This site on archaeal adenosylmethionine decarboxylase poses a problem of mixed chemistry. Its strands display hydrophobic side chains beside polar and charged ones, so a binder has to cover the former without leaving the latter buried and unpaired.

Target sequence: MNGQHFILDAVCGTEERAKLDDEKLMQKVLSELPDVIKMNKLAAPFIVRGAEHNPGLTGVAIIETSNIVLHTFTETGKFSLDIFSVRQIDEEKVLEYMREKFNFKILRRNMFERL

Starting minibinder, 86 residues: HHEEEEEESEEEERYEAYAEFWEVARRVYREAETGGEEEVEAGIQQLIDFMEEKLGMKFTPEQQQKFKRSMRESFEARRRRRAAAQ

Folding the sequences together gives this model.
């Protein structure tokens, strides 16, 4: 097993929309998710705002053996999470962590094997 | 019909883009371990270019400089930890 790619697409209710635009919360999520997938934190997460026609945040955590990308879409209440890792990703712990931060309905989740 | 095919195509593009990002990041970290400053700087720039072109991120010049400093600090910290472990 050479690595995995986990995706999670989700939609939040209106009560959660402020969280999807909260840079401090995204910073926290991207700083803590490496611990959840048992990877060393090597650099602070990097977050930018989306364009005016697609408001939301995009954050990236680049780690020695993995990376994490989180997009939020404030007009639709959706987020998309991508985790690549050279190791097995504990999908259930990732979901458990995300449920601690957001109340959401899963639109799609997949785990893909990488070489 | 049309919606299903479009959805599958978009999903494949997403997976390919993120898989490519991961490969670039992995290579940059490997090169930082053994390469010189020129290879490291080129790798950092490749990450920025990829994030702008493929992931839709839009960096101001200030954000680019901040990202570059963060990545350099990450590589230096990694080298120190590896040296201390030997």
């Amino acid at each position: 097993m050479n690595g995995q790619h986990f995706i999670l697409d989700a939609v939040c209710g209106t009560e959660e929309r402020a969280k999807l635009d909260d840079e401090k919360l995204m910073q926290k999520v991207l700083s803590e998710l490496p611990d959840v997938i048992k990877m060393n934190k090597l650099a602070a997460p990097f977050i930018v705002r989306g364009a005016e026609h697609n408001p939301g945040l995009t954050g990236v955590a680049i780690i020695e053996t993995s990376n994490i990308v989180l997009h939020t879409f404030t007009e639709t209440g959706k987020f998309s999470l991508d985790i690549f890792s050279v190791r097995q990703i504990d999908e259930e712990k990732v979901l458990e962590y995300m449920r601690e931060k957001f109340n959401f309905k899963i639109l799609r989740r997949n785990m893909f094997e990488r070489l | 019909h049309h919606e299903e095919e479009e959805e599958e195509s978009e999903e494949e593009e997403r997976y390919e883009a993120y898989a490519e990002f991961w490969e670039v990041a992995r290579r940059v970290y490997r090169e930082a371990e053994t390469g010189g400053e020129e290879e490291v700087e080129a790798g950092i720039q490749q990450l920025i270019d990829f994030m702008e072109e493929k992931l839709g991120m839009k960096f101001t010049p200030e954000q680019q400089q901040k990202f570059k400093r963060s990545m350099r600090e990450s590589f230096e910290a990694r080298r120190r930890r590896r040296a201390a472990a030997q």

All structures and binding outcomes here are computed predictions, with no experimental measurement behind them.

Initially, binder helix 1 runs from the target's charged D9, D82 and R108 to its nonpolar I62 and L42. Helix 2 touches target V60, while the following loop and helix 3 cover target F46 and V48. Each trial mutates the incumbent, the best design so far.

## Trial 1

Together, F to S at position 21, Y to H at position 29 and S to E at position 74 reduce predicted target engagement. In the incumbent, binder F21 covers target V60, I62 and V69, while binder Y29 and S74 hydrogen-bond to the target backbone. The variant has no reliable pose, and no single mutation can be blamed.

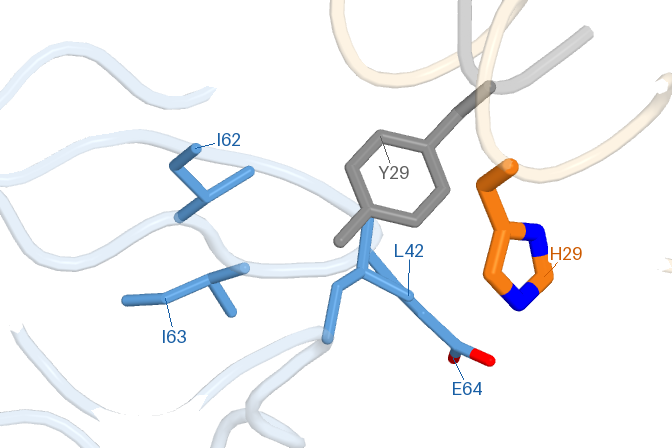
Y to H at position 29 near target L42, I62, I63 and E64, with the old side chain gray, the new one orange and target residues blue. Throughout, dashed lines are the polar contacts of just the one model drawn; the text counts only contacts that most of the models share.

## Trial 2

F to W at position 59 is predicted to be a wash. The larger loop residue keeps target F46 and reaches V48, but binder M51 loses target V60, possibly offsetting the gain. The incumbent stays.

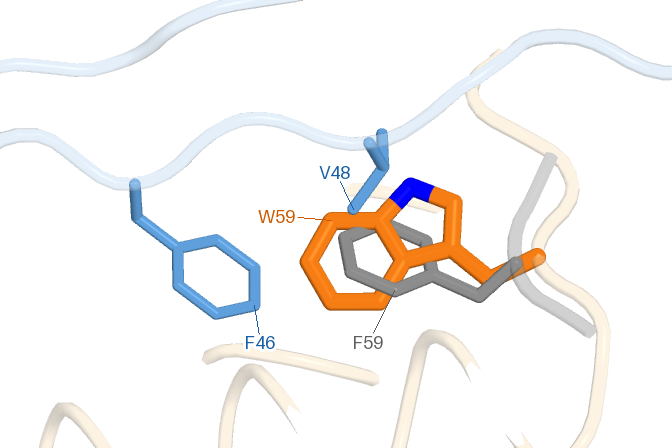
F to W at position 59 beside target F46 and V48, with the old binder overlaid on the new pose.

## Trial 3

Predicted affinity after A to V at position 19, F to S at position 21 and R to Q at position 81 is sharply reduced. Binder A19 originally meets target F84, and binder R81 only grazes target L42. Losing the hydrophobic ring at 21 is a plausible cause, but that change is not isolated and the variant cannot be placed with confidence.

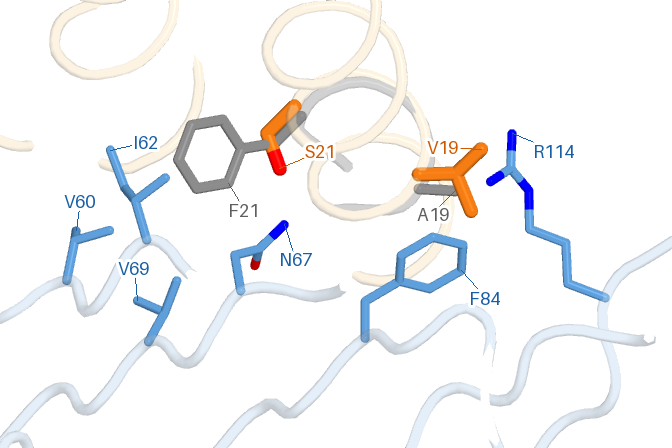
F to S at position 21 and A to V at position 19, near target V60, I62, V69 and F84.

## Trial 4

The computed binding verdict on Y to F at position 18 is steady, and the mutation is not kept. Removing the hydroxyl removes a hydrogen bond to target H71, while the ring adds contacts with target N67, I68, I83 and F84. This packing may compensate.

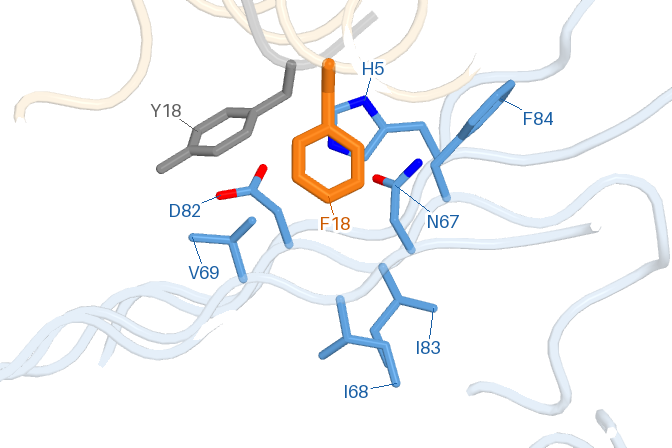
Y to F at position 18 among target H5, N67, V69, D82 and F84.

## Trial 5

With R to Y at position 14, F to H at position 21 and F to T at position 67 installed, the binder is expected to be far inferior. The incumbent's R14 forms salt bridges with target D9 and D82, and its F21 and F67 both contact target I62. No dependable pose emerges, but lost charge and reduced hydrophobicity could both contribute.

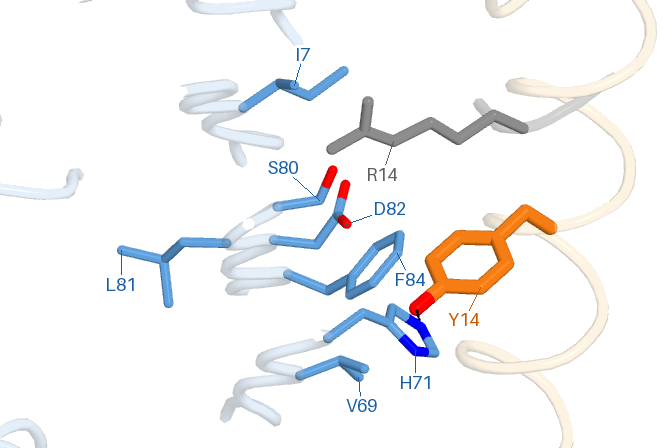
R to Y at position 14 near target I7, H71, S80 and D82.

## Trial 6

S to Y at position 74 lowers modelled target engagement. The helix 3 serine sits against target A43 and hydrogen-bonds to the backbone of target L42. A bulky ring may not fit so near the backbone, although the variant's placement is uncertain.

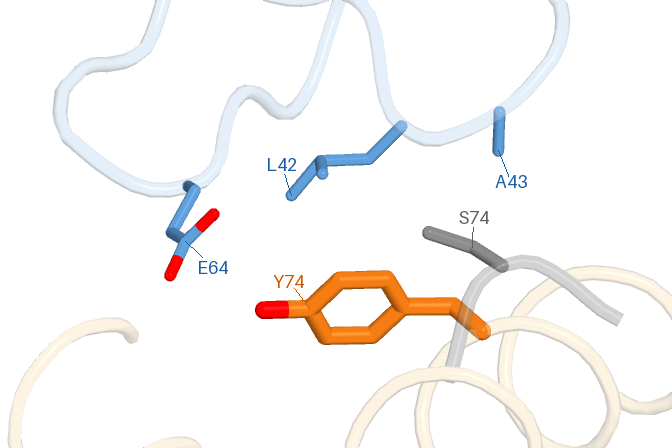
S to Y at position 74 beside target L42, A43 and E64.

## Trial 7

Combining E to D at position 11, F to W at position 21 and M to L at position 57 is a predicted setback. The shorter acid keeps its salt bridge to target R108 but loses the hydrogen bond to N110. Binder W21 retains only target I62, and binder L57 gives up target V60. Any of these could contribute.

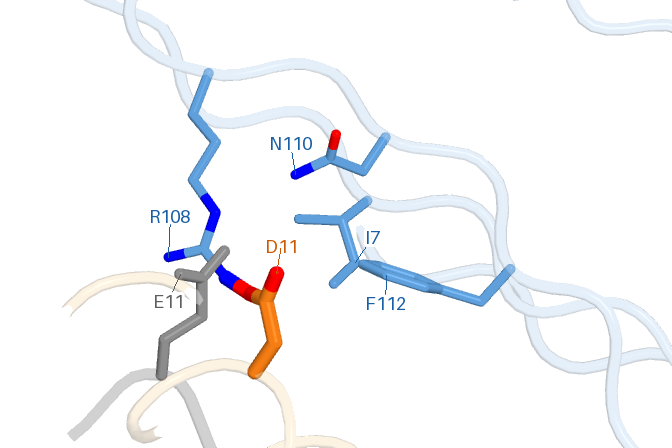
E to D at position 11 near target I7, R108, N110 and F112.

## Trial 8

Computed affinity after F to L at position 21 is essentially unchanged, so phenylalanine stays. Leucine keeps target N67 but loses V60, I62 and V69. The contacts do not explain this tolerance, which suggests that an aromatic ring is not essential here.

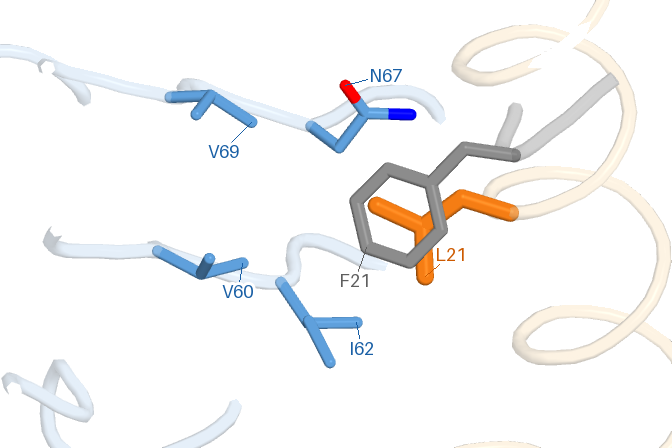
F to L at position 21 beside target V60, I62, N67 and V69.

## Trial 9

For R to G at position 14, the modelled verdict is worse binding. Glycine cannot reproduce arginine's packing against target I7 or its salt bridges to D9 and D82, and it may also loosen helix 1. Without a trustworthy pose, both explanations remain inferences.

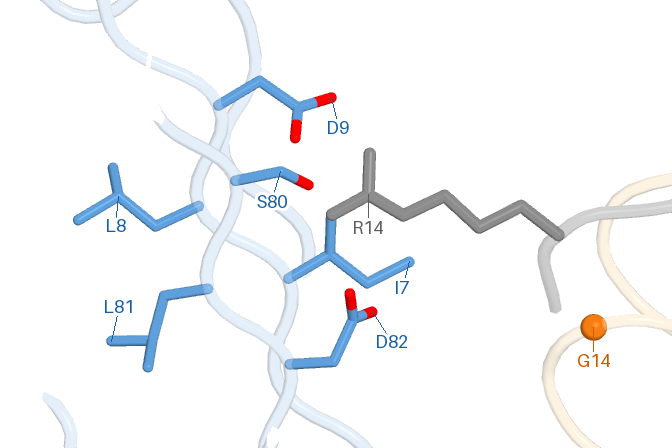
R to G at position 14 near target I7, D9, S80 and D82.

## Trial 10

With K to F at position 66 in place, the design is predicted to be an inferior binder. The helix 3 lysine lies against target F46, whereas the variant has no well-defined pose. An aromatic neighbour is apparently not enough to make phenylalanine suit this position.

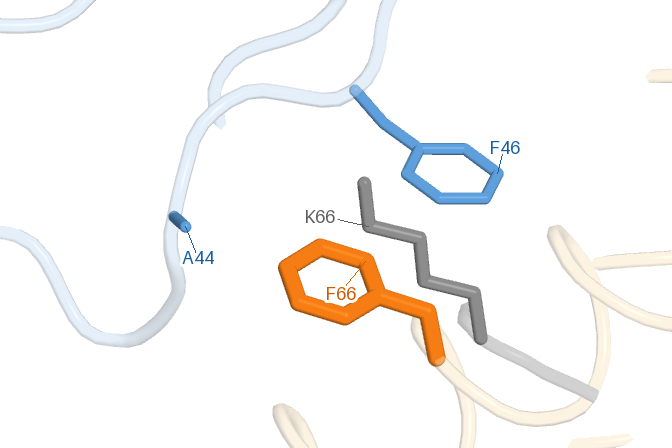
K to F at position 66 beside target A44 and F46.

## Trial 11

W to H at position 22 leaves predicted engagement comparable to the incumbent's and is not adopted. The smaller ring keeps target F84 and V86 and trades S66 for T65, suggesting that tryptophan's full bulk is unnecessary.

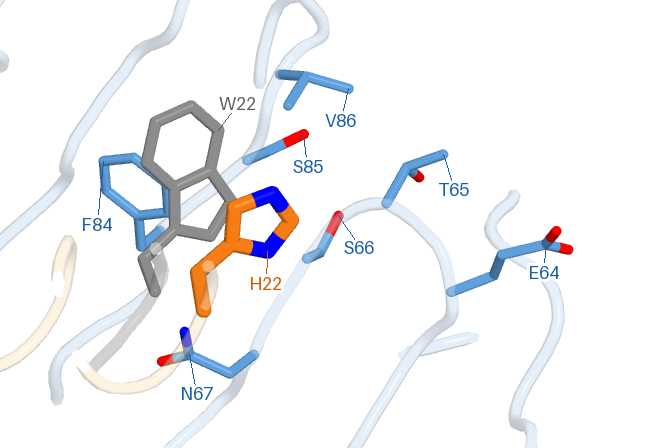
W to H at position 22 among target T65, S66, F84 and V86.

## Trial 12

W to Y at position 22 is predicted to be a large improvement, and the variant becomes the incumbent. Tyrosine retains target S66, F84 and V86, adds M1 and T65, and makes a backbone hydrogen bond with target N67. A ring with a polar tip seems to suit this partly polar patch, even though binder Y29, M51 and R78 lose some packing.

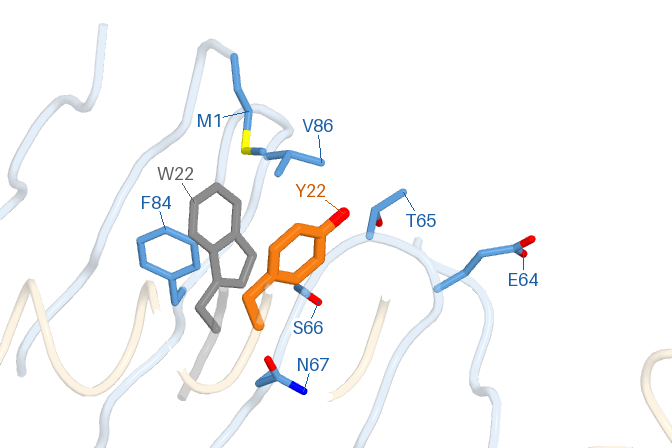
W to Y at position 22 among target M1, T65, S66, N67, F84 and V86.

## Trial 13

Expected affinity after Y to F at position 29, K to M at position 54 and F to L at position 59 is improved, and all three carry forward. Binder F29 and L59 keep target L42 and F46, respectively. In helix 2, methionine reaches target V69, where lysine had no stable contact.

That added hydrophobic cover may help, but it is not tested alone, and polar contacts also shift. Binder Y15 and Y18 gain backbone hydrogen bonds with target G3 and N67, while binder R14 loses target D9 and S80, and binder Y18 loses target H71.

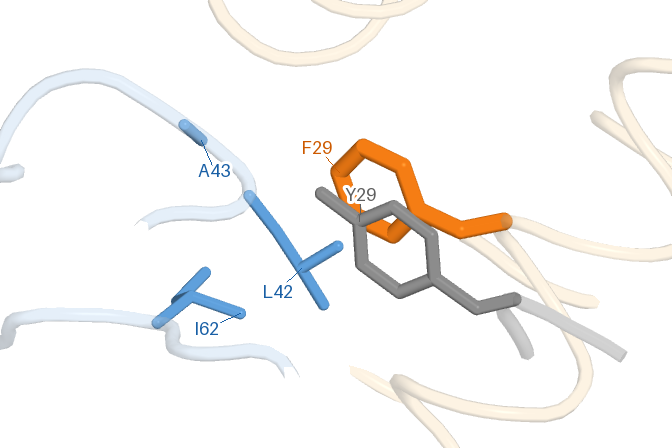
Y to F at position 29 near target L42, A43 and I62.

## Trial 14

For E to N at position 11, E to R at position 16 and F to L at position 67, the computed verdict is much worse binding. Binder N11 keeps target F112 and hydrogen-bonds to R108, binder R16 finds no lasting partner, and binder L67 keeps target F46 but loses I62. Thinner packing may be responsible, as may the removal of acids near target R108 and R114.

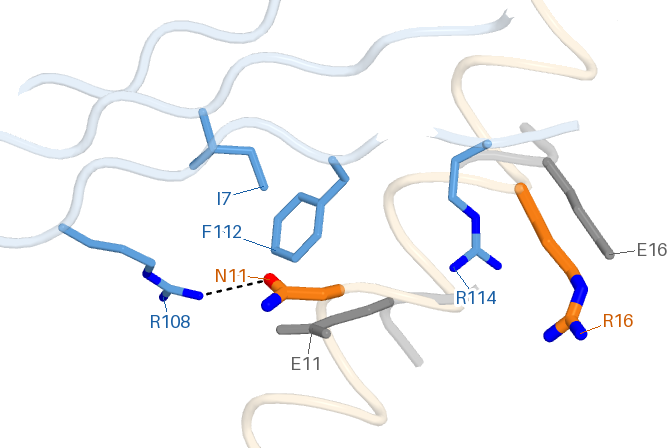
E to N at position 11 and E to R at position 16, near target I7, R108, F112 and R114.

## Trial 15

With E to D at position 16, Y to R at position 22 and Q to Y at position 63 installed, predicted binding is far weaker. The incumbent's Y22 contacts target M1, T65, F84 and V86, and its Q63 meets target V48. Replacing the ring at 22 with a charge could be costly, but the pose is unresolved and the effects cannot be separated.

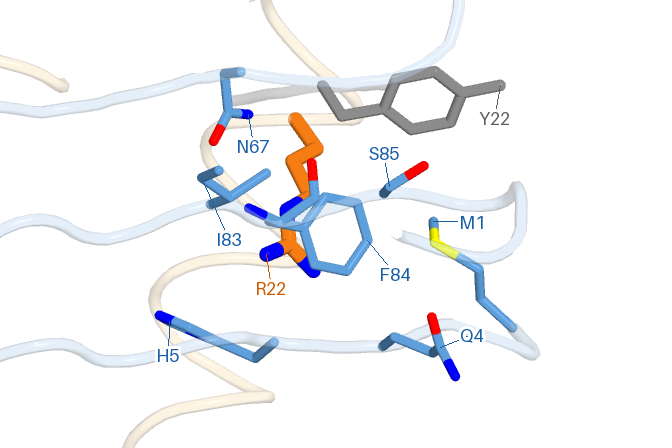
Y to R at position 22 near target M1, N67 and F84, with the variant overlaid on the earlier design's pose.

## Trial 16

Together, A to S at position 19, Q to E at position 63 and K to R at position 66 improve predicted engagement, and all are kept. Binder S19 and E63 preserve contacts with target F84 and V48. Binder R66 still lies against target F46 and adds a hydrogen bond to the backbone of target I47, a plausible but unisolated source of the gain.

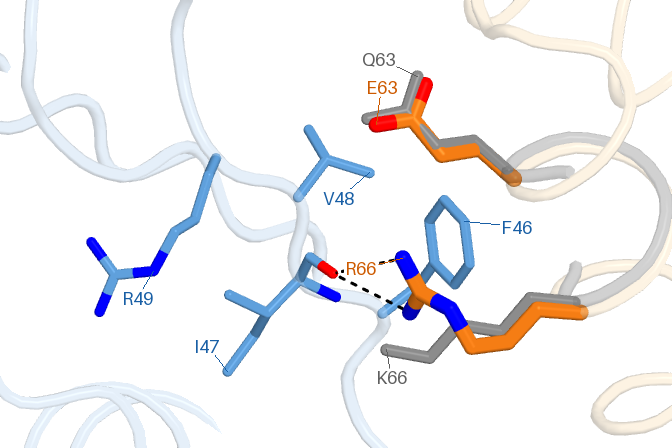
K to R at position 66 and Q to E at position 63, beside target F46, I47, V48 and R49.

## The resulting design

The best design combines the mutations of trials 12, 13 and 16. It has a confidently modelled interface and is predicted to bind far better than the start.

Final sequence: HHEEEEEESEEEERYEAYSEFYEVARRVFREAETGGEEEVEAGIQQLIDFMEEMLGMKLTPEEQQRFKRSMRESFEARRRRRAAAQ

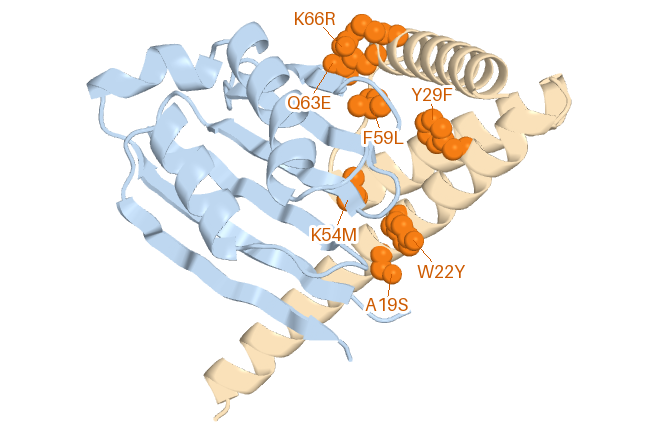
The final complex, with the target pale blue, the binder pale orange and side chains that differ from the start as orange spheres.

On binder helix 1, the predictions favor tyrosine at 22 against target T65, F84 and V86, the clearest single gain. They also favor arginine at 14 paired with target D82, and the final model retains aromatic rings at 15 and 18 and an acid at 11 facing target R108. Nonpolar side chains at binder positions 21, 54, 59 and 67 cover target F46, I62 and V69, with some latitude in size at 21 and 59. On helix 3, a small serine suits 74, and arginine at 66 is supported as part of a combination.

The predictions argue against glycine at 14, phenylalanine at 66 and tyrosine at 74. On the weaker evidence of combined mutations, they also disfavor polar residues at 21, arginine at 22 and smaller side chains at 67.